# Substitutions in an antibody against a Synechococcus UPF0033 protein

The target is a UPF0033 domain-containing protein from Synechococcus. The site spans a helical surface, neighbouring strand residues and nearby loops.

Target sequence: MDNTIGLDLRGVPCPLNAIRCQLALEKLAVGEGLRVKLDCGEPLESVVNQFLAAGQQVDVEASSAQEATVLITRLSP

Starting antibody Fv: VH: EVQLVQSGAEVKKPGSSVKVSCKASGGTSDAYSISWVRQAPGQGLEWMGVILPGVGLPNYAQKFQGRVTITADESTSTAYMELSSLRSEDTAVYYCARSAPKRLNHIRMDYWGQGTLVTVSS VL: NFMLTQPHSVSESPGKTVTISCTRSSGGIGRPGVQWYQQRPGSAPTTVIYDDNKRPSGVPDRFSGSIDSSSNSASLTISGLKTEDEADYYCQSSESSTMYAVFGGGTKLTVL

Predicted complex (target, then binder):
Amino acid sequence: MDNTIGLDLRGVPCPLNAIRCQLALEKLAVGEGLRVKLDCGEPLESVVNQFLAAGQQVDVEASSAQEATVLITRLSP
Amino acid sequence: EVQLVQSGAEVKKPGSSVKVSCKASGGTSDAYSISWVRQAPGQGLEWMGVILPGVGLPNYAQKFQGRVTITADESTSTAYMELSSLRSEDTAVYYCARSAPKRLNHIRMDYWGQGTLVTVSS
Amino acid sequence: NFMLTQPHSVSESPGKTVTISCTRSSGGIGRPGVQWYQQRPGSAPTTVIYDDNKRPSGVPDRFSGSIDSSSNSASLTISGLKTEDEADYYCQSSESSTMYAVFGGGTKLTVL
Repeated sequence: MDNTIGLDLRGVPCPLNAIRCQLALEKLAVGEGLRVKLDCGEPLESVVNQFLAAGQQVDVEASSAQEATVLITRLSP
Repeated sequence: EVQLVQSGAEVKKPGSSVKVSCKASGGTSDAYSISWVRQAPGQGLEWMGVILPGVGLPNYAQKFQGRVTITADESTSTAYMELSSLRSEDTAVYYCARSAPKRLNHIRMDYWGQGTLVTVSS
Repeated sequence: NFMLTQPHSVSESPGKTVTISCTRSSGGIGRPGVQWYQQRPGSAPTTVIYDDNKRPSGVPDRFSGSIDSSSNSASLTISGLKTEDEADYYCQSSESSTMYAVFGGGTKLTVL
């Protein structure tokens, strides 16, 4: 079982959605995960690109035309 | 088992565009990515870009940025690669390839299409 | 970006063992993992190794992959070499910070 925190950020605009992800991720140890629901489009793209660039692992677990569930796994401080 | 079937060979004039399709069958509903890879005659494999079809999130190799557009239509399980402003050096076999894992920063090609020859000549 | 460097060609006799190297120019090899693809003449590539050392279903166990952190390289090893193994072999890996893949230049394996 993974040590994963859930976060629902559908309806939350950029950049607040990315800020909330970052704050949640900062509470996790390396190897722990944050599972986030996001609106598709700019919210998804922004969060994905930010955490990839920060060196974290990013998986898309579920998606539709309107929303996606993303797992961000902390790989670096 | 996933099978990827690509559209047929094309002959194009310089300056035109080509759009190659890649239809998947036998896949699961799990998230996946589709990469496009080309191979000029006698040359190696060259990665062009990737898309996550479910969310429509693409990324492109710097060499092709501005000329390549990768799209997907989930209703038909088909991905597309369009390359514009064609030159003779774009003559190549174009492959689509599907990654089974949904991890964005770990691209791999688990299944390959049969390839589509695009010839660019005057 | 990084480069993956492979020898242009290798050759070995049937029944013997061959090793094909793949050296990464920057960033750590295997971070993320290395894939190996086989391409027979006139055919699409197929995956023979993924994530450094794992074999897809249907790939014989005489194909193996490994990582050497000290030389920053990956290796594909084919034991019990058969004439059907004659093909081009490509290594491939990714950037960790973006969705971006890189292929090695390819190695032509000749058997005999």

Binder residues are marked HC (heavy chain) or LC (light chain), and unmarked residues belong to the target. Numbering is sequential along each chain. All structures and effects on binding are computed, and none has been tested experimentally.

## HC L57M and HC N105D

Problem: HC Leu57 rests on target Glu45 and Val48. HC Asn105 contacts Leu52 and hydrogen-bonds to the backbone of Gln56 and Val58. Is this variant a stronger or weaker binder than the starting design?

Solution: Weaker, by prediction, with no reliable pose. Aspartate lacks the amide's hydrogen-bond donor, which may matter, but either substitution could be responsible.

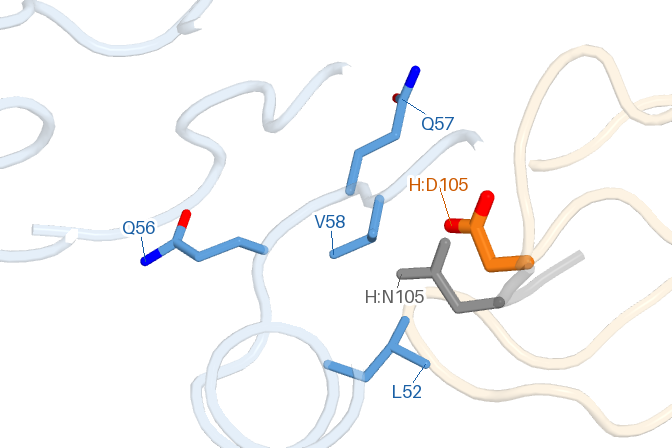
HC N105D is shown near Leu52, Gln56 and Val58, with the old side chain gray, the new one orange and target residues blue. Only one of the repeated predictions is pictured each time, with dashes for its possible hydrogen bonds; the description keeps to bonds found in a majority of the models.

## HC R103L and HC L104F

Problem: In CDR-H3, HC Arg103 hydrogen-bonds to Gln57 and forms a salt bridge with Asp59. HC Leu104 sits among Val48, Leu52, Val58 and Val60. Does this variant enhance binding?

Solution: No, predicted binding is diminished, and the binder's placement is uncertain. Lost polar contacts or crowding by phenylalanine could explain it.

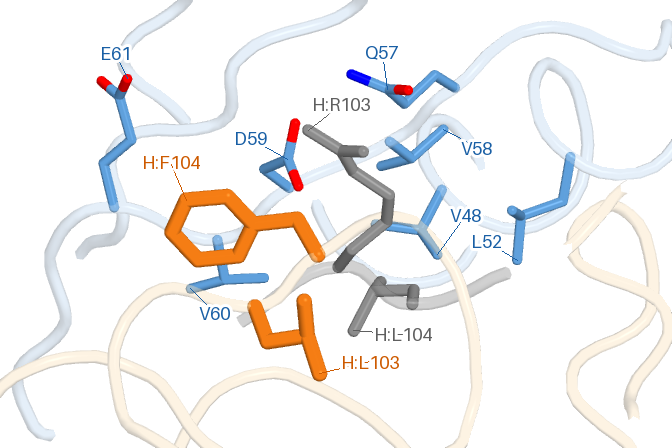
HC R103L and HC L104F are overlaid on the earlier pose near Leu52, Gln57 and Asp59.

## HC A31V and HC G54N

Problem: HC Ala31 in CDR-H1 grazes Val60, and HC Gly54 in CDR-H2 grazes Ser63 and Ser64. Does this variant weaken or strengthen the association?

Solution: It strengthens the modelled association, and both substitutions are kept. HC Val31 packs against Val60 and Ala62, and HC Asn54 hydrogen-bonds to Ser63, although HC Asn105 loses its bond to Val58. Either larger side chain may help by filling a gap.

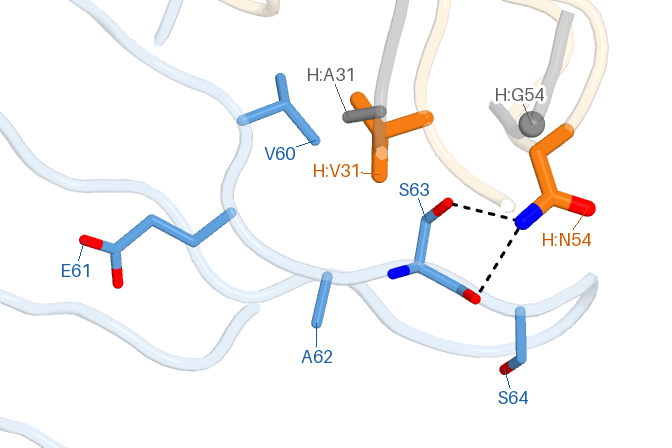
HC A31V and HC G54N appear beside Val60, Ala62 and Ser63.

## HC N54Q and HC N105Q

Problem: HC Asn54 bonds to Ser63, while HC Asn105 contacts Leu52 and the Gln56 backbone. Would lengthening both amides hurt the binder's grip?

Solution: No, it is expected to improve it, and both are carried forward. The pose shifts: HC Gln105 adds a bond to the Val58 backbone, HC Gln54 only brushes Glu45, and HC Val55 meets Val48. Longer reach toward the backbone may help, though neither substitution is isolated.

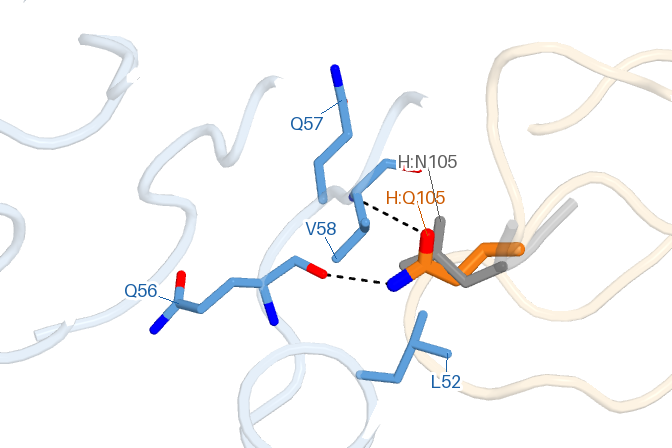
HC N105Q is drawn with Leu52, Gln56 and Val58.

## HC V55Y

Problem: HC Val55 in CDR-H2 lies against Val48, and its backbone bonds to Asn49. Is complex formation favoured or disfavoured by tyrosine?

Solution: Disfavoured, in the model. HC Tyr55 touches Leu44, Glu45 and Val48 but lacks the Asn49 bond. The ring may be too bulky for the loop to sit closely on the helix.

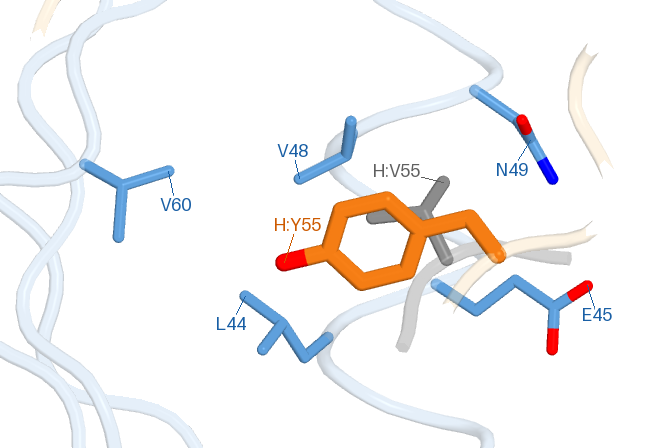
HC V55Y appears with Leu44, Glu45, Val48 and Asn49.

## HC K102R and HC R103K

Problem: HC Lys102 pairs backbone to backbone with Val60. HC Arg103 contacts Gln57 and salt-bridges Asp59. Is this variant a stronger or weaker binder than the best design so far?

Solution: Far weaker, by prediction, with no dependable pose. Charge is conserved, so side-chain shape probably matters at one or both positions.

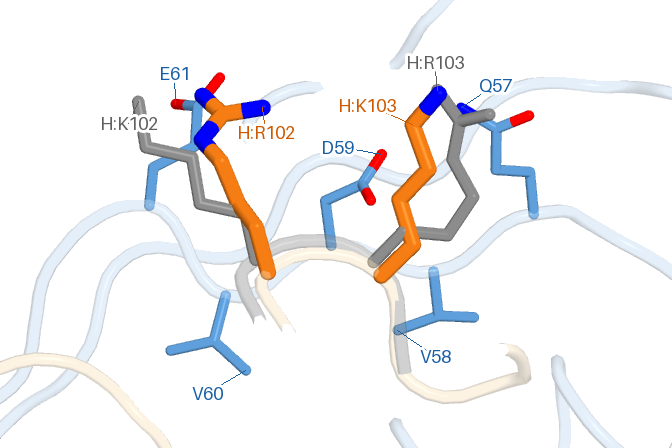
HC K102R and HC R103K are shown along Gln57 to Glu61.

## HC L104V

Problem: HC Leu104 contacts Leu52, Val58 and Val60, and shares a backbone hydrogen bond with Val58. Is binding enhanced by valine?

Solution: No, computed binding is essentially unaltered, and leucine stays. HC Val104 loses Val60 but keeps the rest, which apparently suffices.

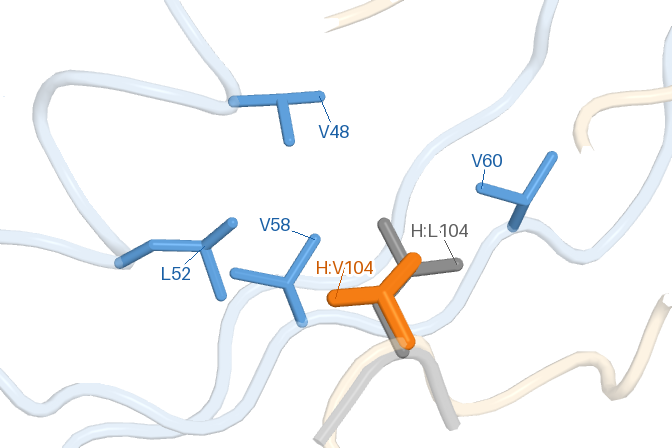
HC L104V is drawn with Leu52, Val58 and Val60.

## HC S29R and HC R103K

Problem: HC Ser29 in CDR-H1 touches Ser64, and HC Arg103 engages Gln57 and Asp59. Does this variant weaken or strengthen the association?

Solution: It greatly weakens the predicted association, leaving the pose unresolved. Both variants containing HC R103K fare badly, casting suspicion on lysine without isolating it.

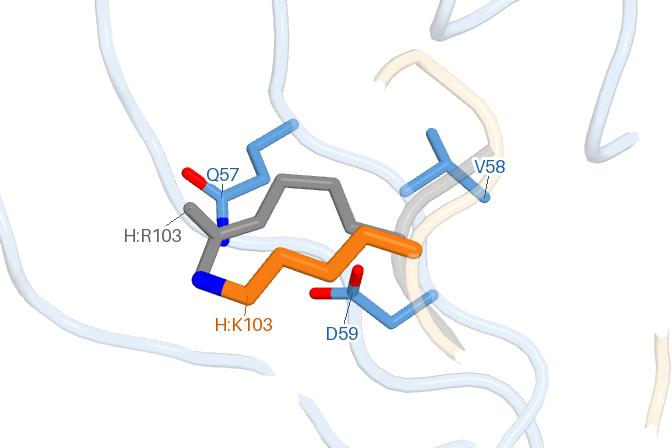
HC R103K appears beside Gln57, Val58 and Asp59.

## HC H106N

Problem: HC His106 in CDR-H3 makes no lasting target contact. Would asparagine hurt the binder's grip?

Solution: No, it is predicted to improve it greatly, and it is kept. HC Asn106 also lacks a lasting contact, so contacts do not explain the gain. An effect on loop shape is possible.

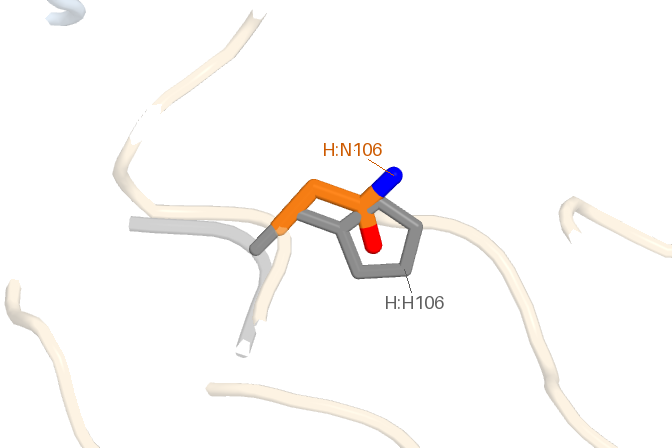
HC H106N is shown with no target residue close enough to draw.

## LC P32V

Problem: LC Pro32 in CDR-L1 has no consistent partner on the target. Is complex formation favoured or disfavoured by valine?

Solution: Favoured, in the model, and this becomes the best design so far. LC Val32 gains no partner, and HC Arg103 loses its salt bridge with Asp59. The contacts leave the benefit unexplained.

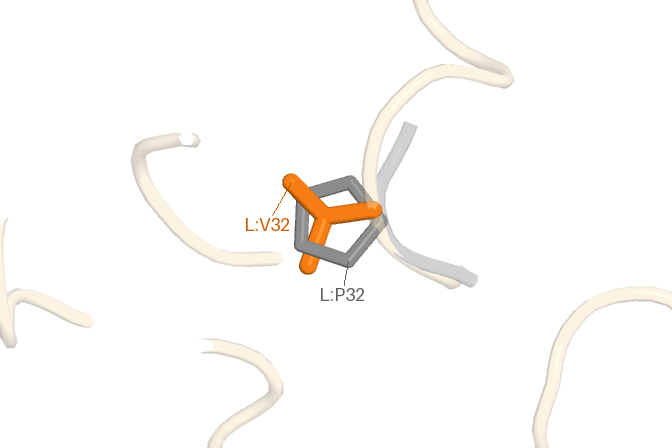
LC P32V appears with no target residue in drawing range.

## HC Q54N

Problem: HC Gln54 now has no stable target contact. Is the asparagine variant a stronger or weaker binder than the best design so far?

Solution: Far weaker, by prediction. HC Asn54 skims Ser63, Ser64 and Ala65 as the pose shifts. CDR-H1 gains contacts with Ala62 and Ser63, while HC Val55 leaves Val48 and Asn49. This exchange does not clearly account for so large a loss.

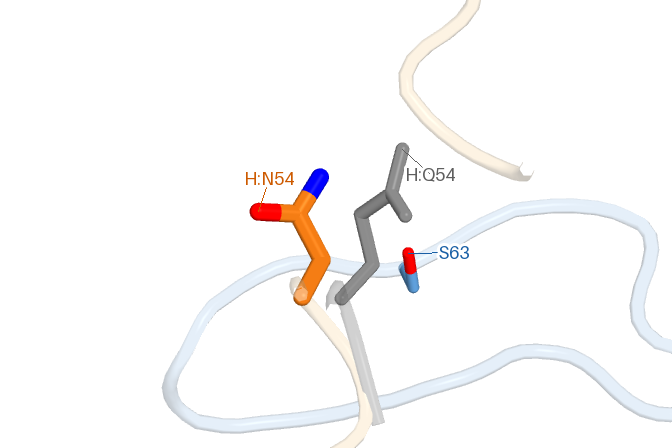
HC Q54N is shown near Ser63, with the old binder laid onto the new pose.

## HC P58K and HC P101N

Problem: Neither HC Pro58 in CDR-H2 nor HC Pro101 in CDR-H3 consistently touches the target. Is binding enhanced by this variant?

Solution: No, predicted binding is essentially unaltered, and both prolines stay. Neither replacement holds a contact, but the pose shifts, HC Gln54 bonds to Ser63, and HC Val55 again leaves Val48 and Asn49. Those helix contacts therefore seem replaceable.

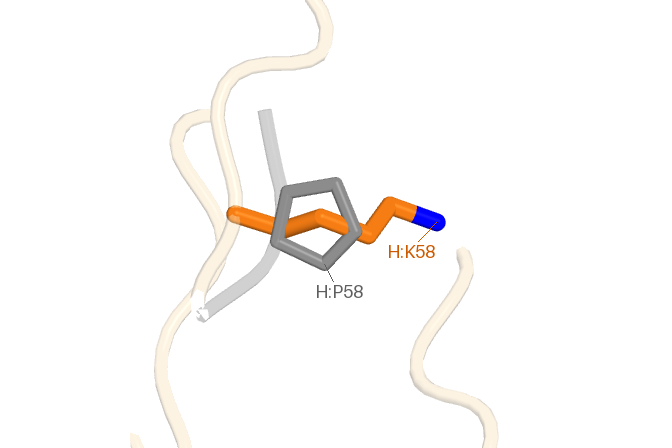
HC P58K appears without nearby target residues, with the old binder laid onto the new pose.

## HC Q54N and HC P101N

Problem: HC Gln54 and HC Pro101 both lack stable target contacts. Does this variant weaken or strengthen the association?

Solution: It does neither in the model and is not kept. HC Asn54 brushes Cys40 and Ser63 to Ala65, and contacts shift much as with HC Q54N alone. HC P101N appears to offset that substitution's cost, perhaps by freeing the CDR-H3 backbone.

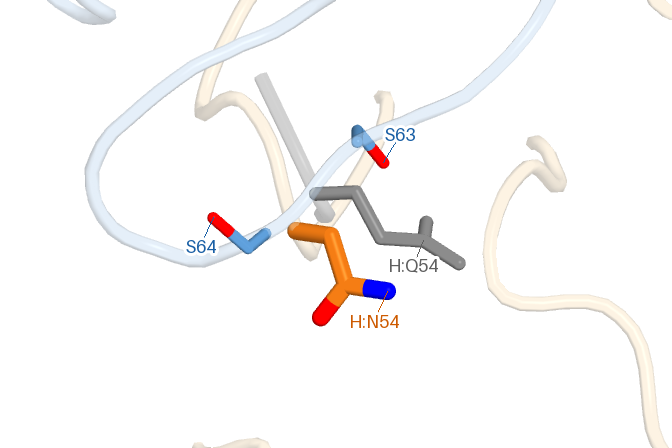
HC Q54N is drawn near Ser63 and Ser64, with the old binder laid onto the new pose.

## LC S96N

Problem: LC Ser96 in CDR-L3 just reaches Leu75. Would asparagine hurt the binder's grip?

Solution: No, binding is expected to hold steady, and serine stays. LC Asn96 touches Leu75 just as lightly, suggesting a peripheral position.

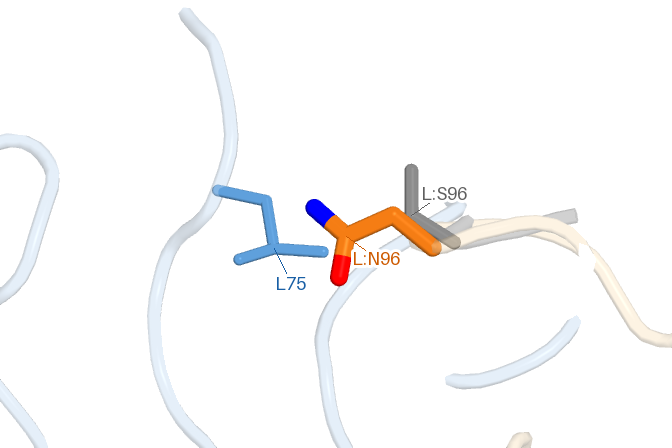
LC S96N appears beside Leu75.

## HC V31M and HC V55Y

Problem: HC Val31 rests on Val60, and HC Val55 engages Val48 and Asn49. Is complex formation favoured or disfavoured by these substitutions?

Solution: Strongly disfavoured, by prediction. HC Met31 retains Val60, and HC Tyr55 meets Leu44 and Val48 without the Asn49 bond. The HC Arg103 salt bridge returns. Tyrosine's bulk probably contributes, given its earlier result, while methionine's share is unknown.

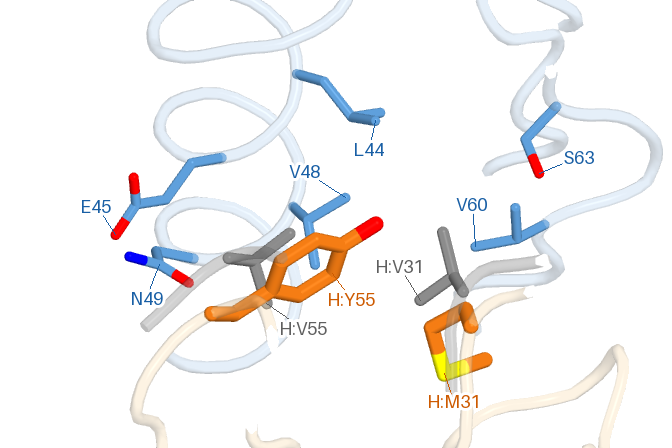
HC V31M and HC V55Y are shown with Leu44, Val48, Asn49 and Val60.

## HC K102T and HC Q105I

Problem: HC Lys102 contacts Asp59 and the Val60 backbone. HC Gln105 lies on Leu52 and bonds to the backbone of Gln56 and Val58. Is this variant a stronger or weaker binder than the best design so far?

Solution: Far weaker, as computed, with no trustworthy pose. Isoleucine cannot make the amide's hydrogen bonds, and threonine removes a positive charge near Asp59. Either could be costly.

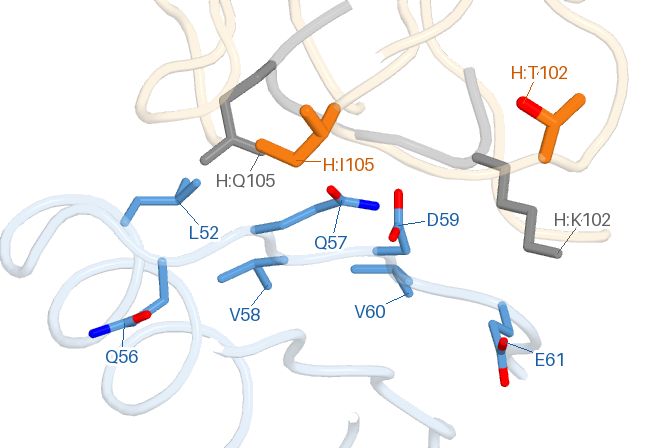
HC K102T and HC Q105I appear with Leu52 and Gln56 to Glu61.

## HC K102R and LC S97Y

Problem: HC Lys102 lies along Asp59 and Val60, and LC Ser97 in CDR-L3 sits against Gly55. Is binding enhanced by this variant?

Solution: No, predicted binding is greatly diminished, and the pose is uncertain. Tyrosine may crowd the target loop, although HC K102R also features in an earlier large loss.

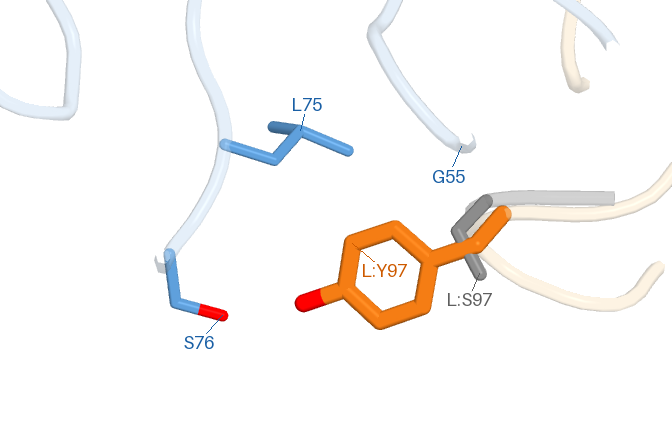
LC S97Y is overlaid on the earlier pose near Gly55, Leu75 and Ser76.

## The best design and what the target wants

The overall best design carries HC A31V, HC G54Q, HC N105Q, HC H106N and LC P32V. It is predicted to bind far better than the start, with a confidently modelled interface.

Its sequence: VH: EVQLVQSGAEVKKPGSSVKVSCKASGGTSDVYSISWVRQAPGQGLEWMGVILPQVGLPNYAQKFQGRVTITADESTSTAYMELSSLRSEDTAVYYCARSAPKRLQNIRMDYWGQGTLVTVSS VL: NFMLTQPHSVSESPGKTVTISCTRSSGGIGRVGVQWYQQRPGSAPTTVIYDDNKRPSGVPDRFSGSIDSSSNSASLTISGLKTEDEADYYCQSSESSTMYAVFGGGTKLTVL

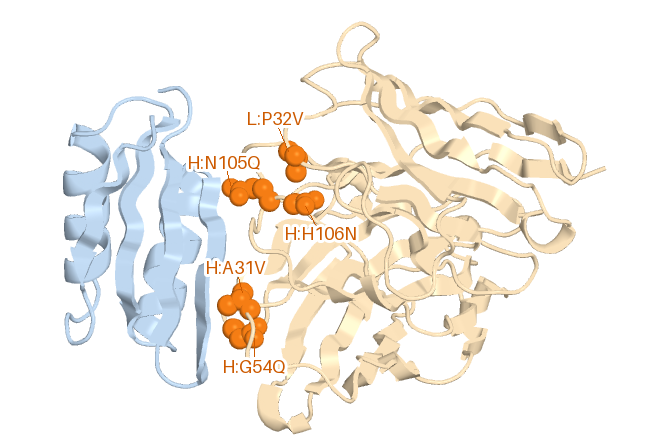
The whole complex shows the target in pale blue, the binder in pale orange and side chains differing from the start as orange spheres.

The predictions favour a CDR-H3 that pairs with the target's strand backbone at Val58 and Val60 and covers Leu52. They favour HC Lys102 and HC Arg103 beside Asp59, although the salt bridge seems dispensable. HC position 104 suits an aliphatic leucine or valine, and HC position 105 an amide that reaches the target backbone.

Around this core, the models favour compact hydrophobic HC Val31 and HC Val55, with small LC Ser97 against Gly55. HC Asn106, LC Val32 and HC Gln54 are preferred without lasting contacts, the last at least while HC Pro101 remains.

The predictions argue against tyrosine at HC position 55. On the less certain evidence of paired substitutions, they also discourage replacing HC Lys102 or HC Arg103 even with the same charge, removing the amide at HC position 105, and placing aromatic rings at HC position 104 or LC position 97.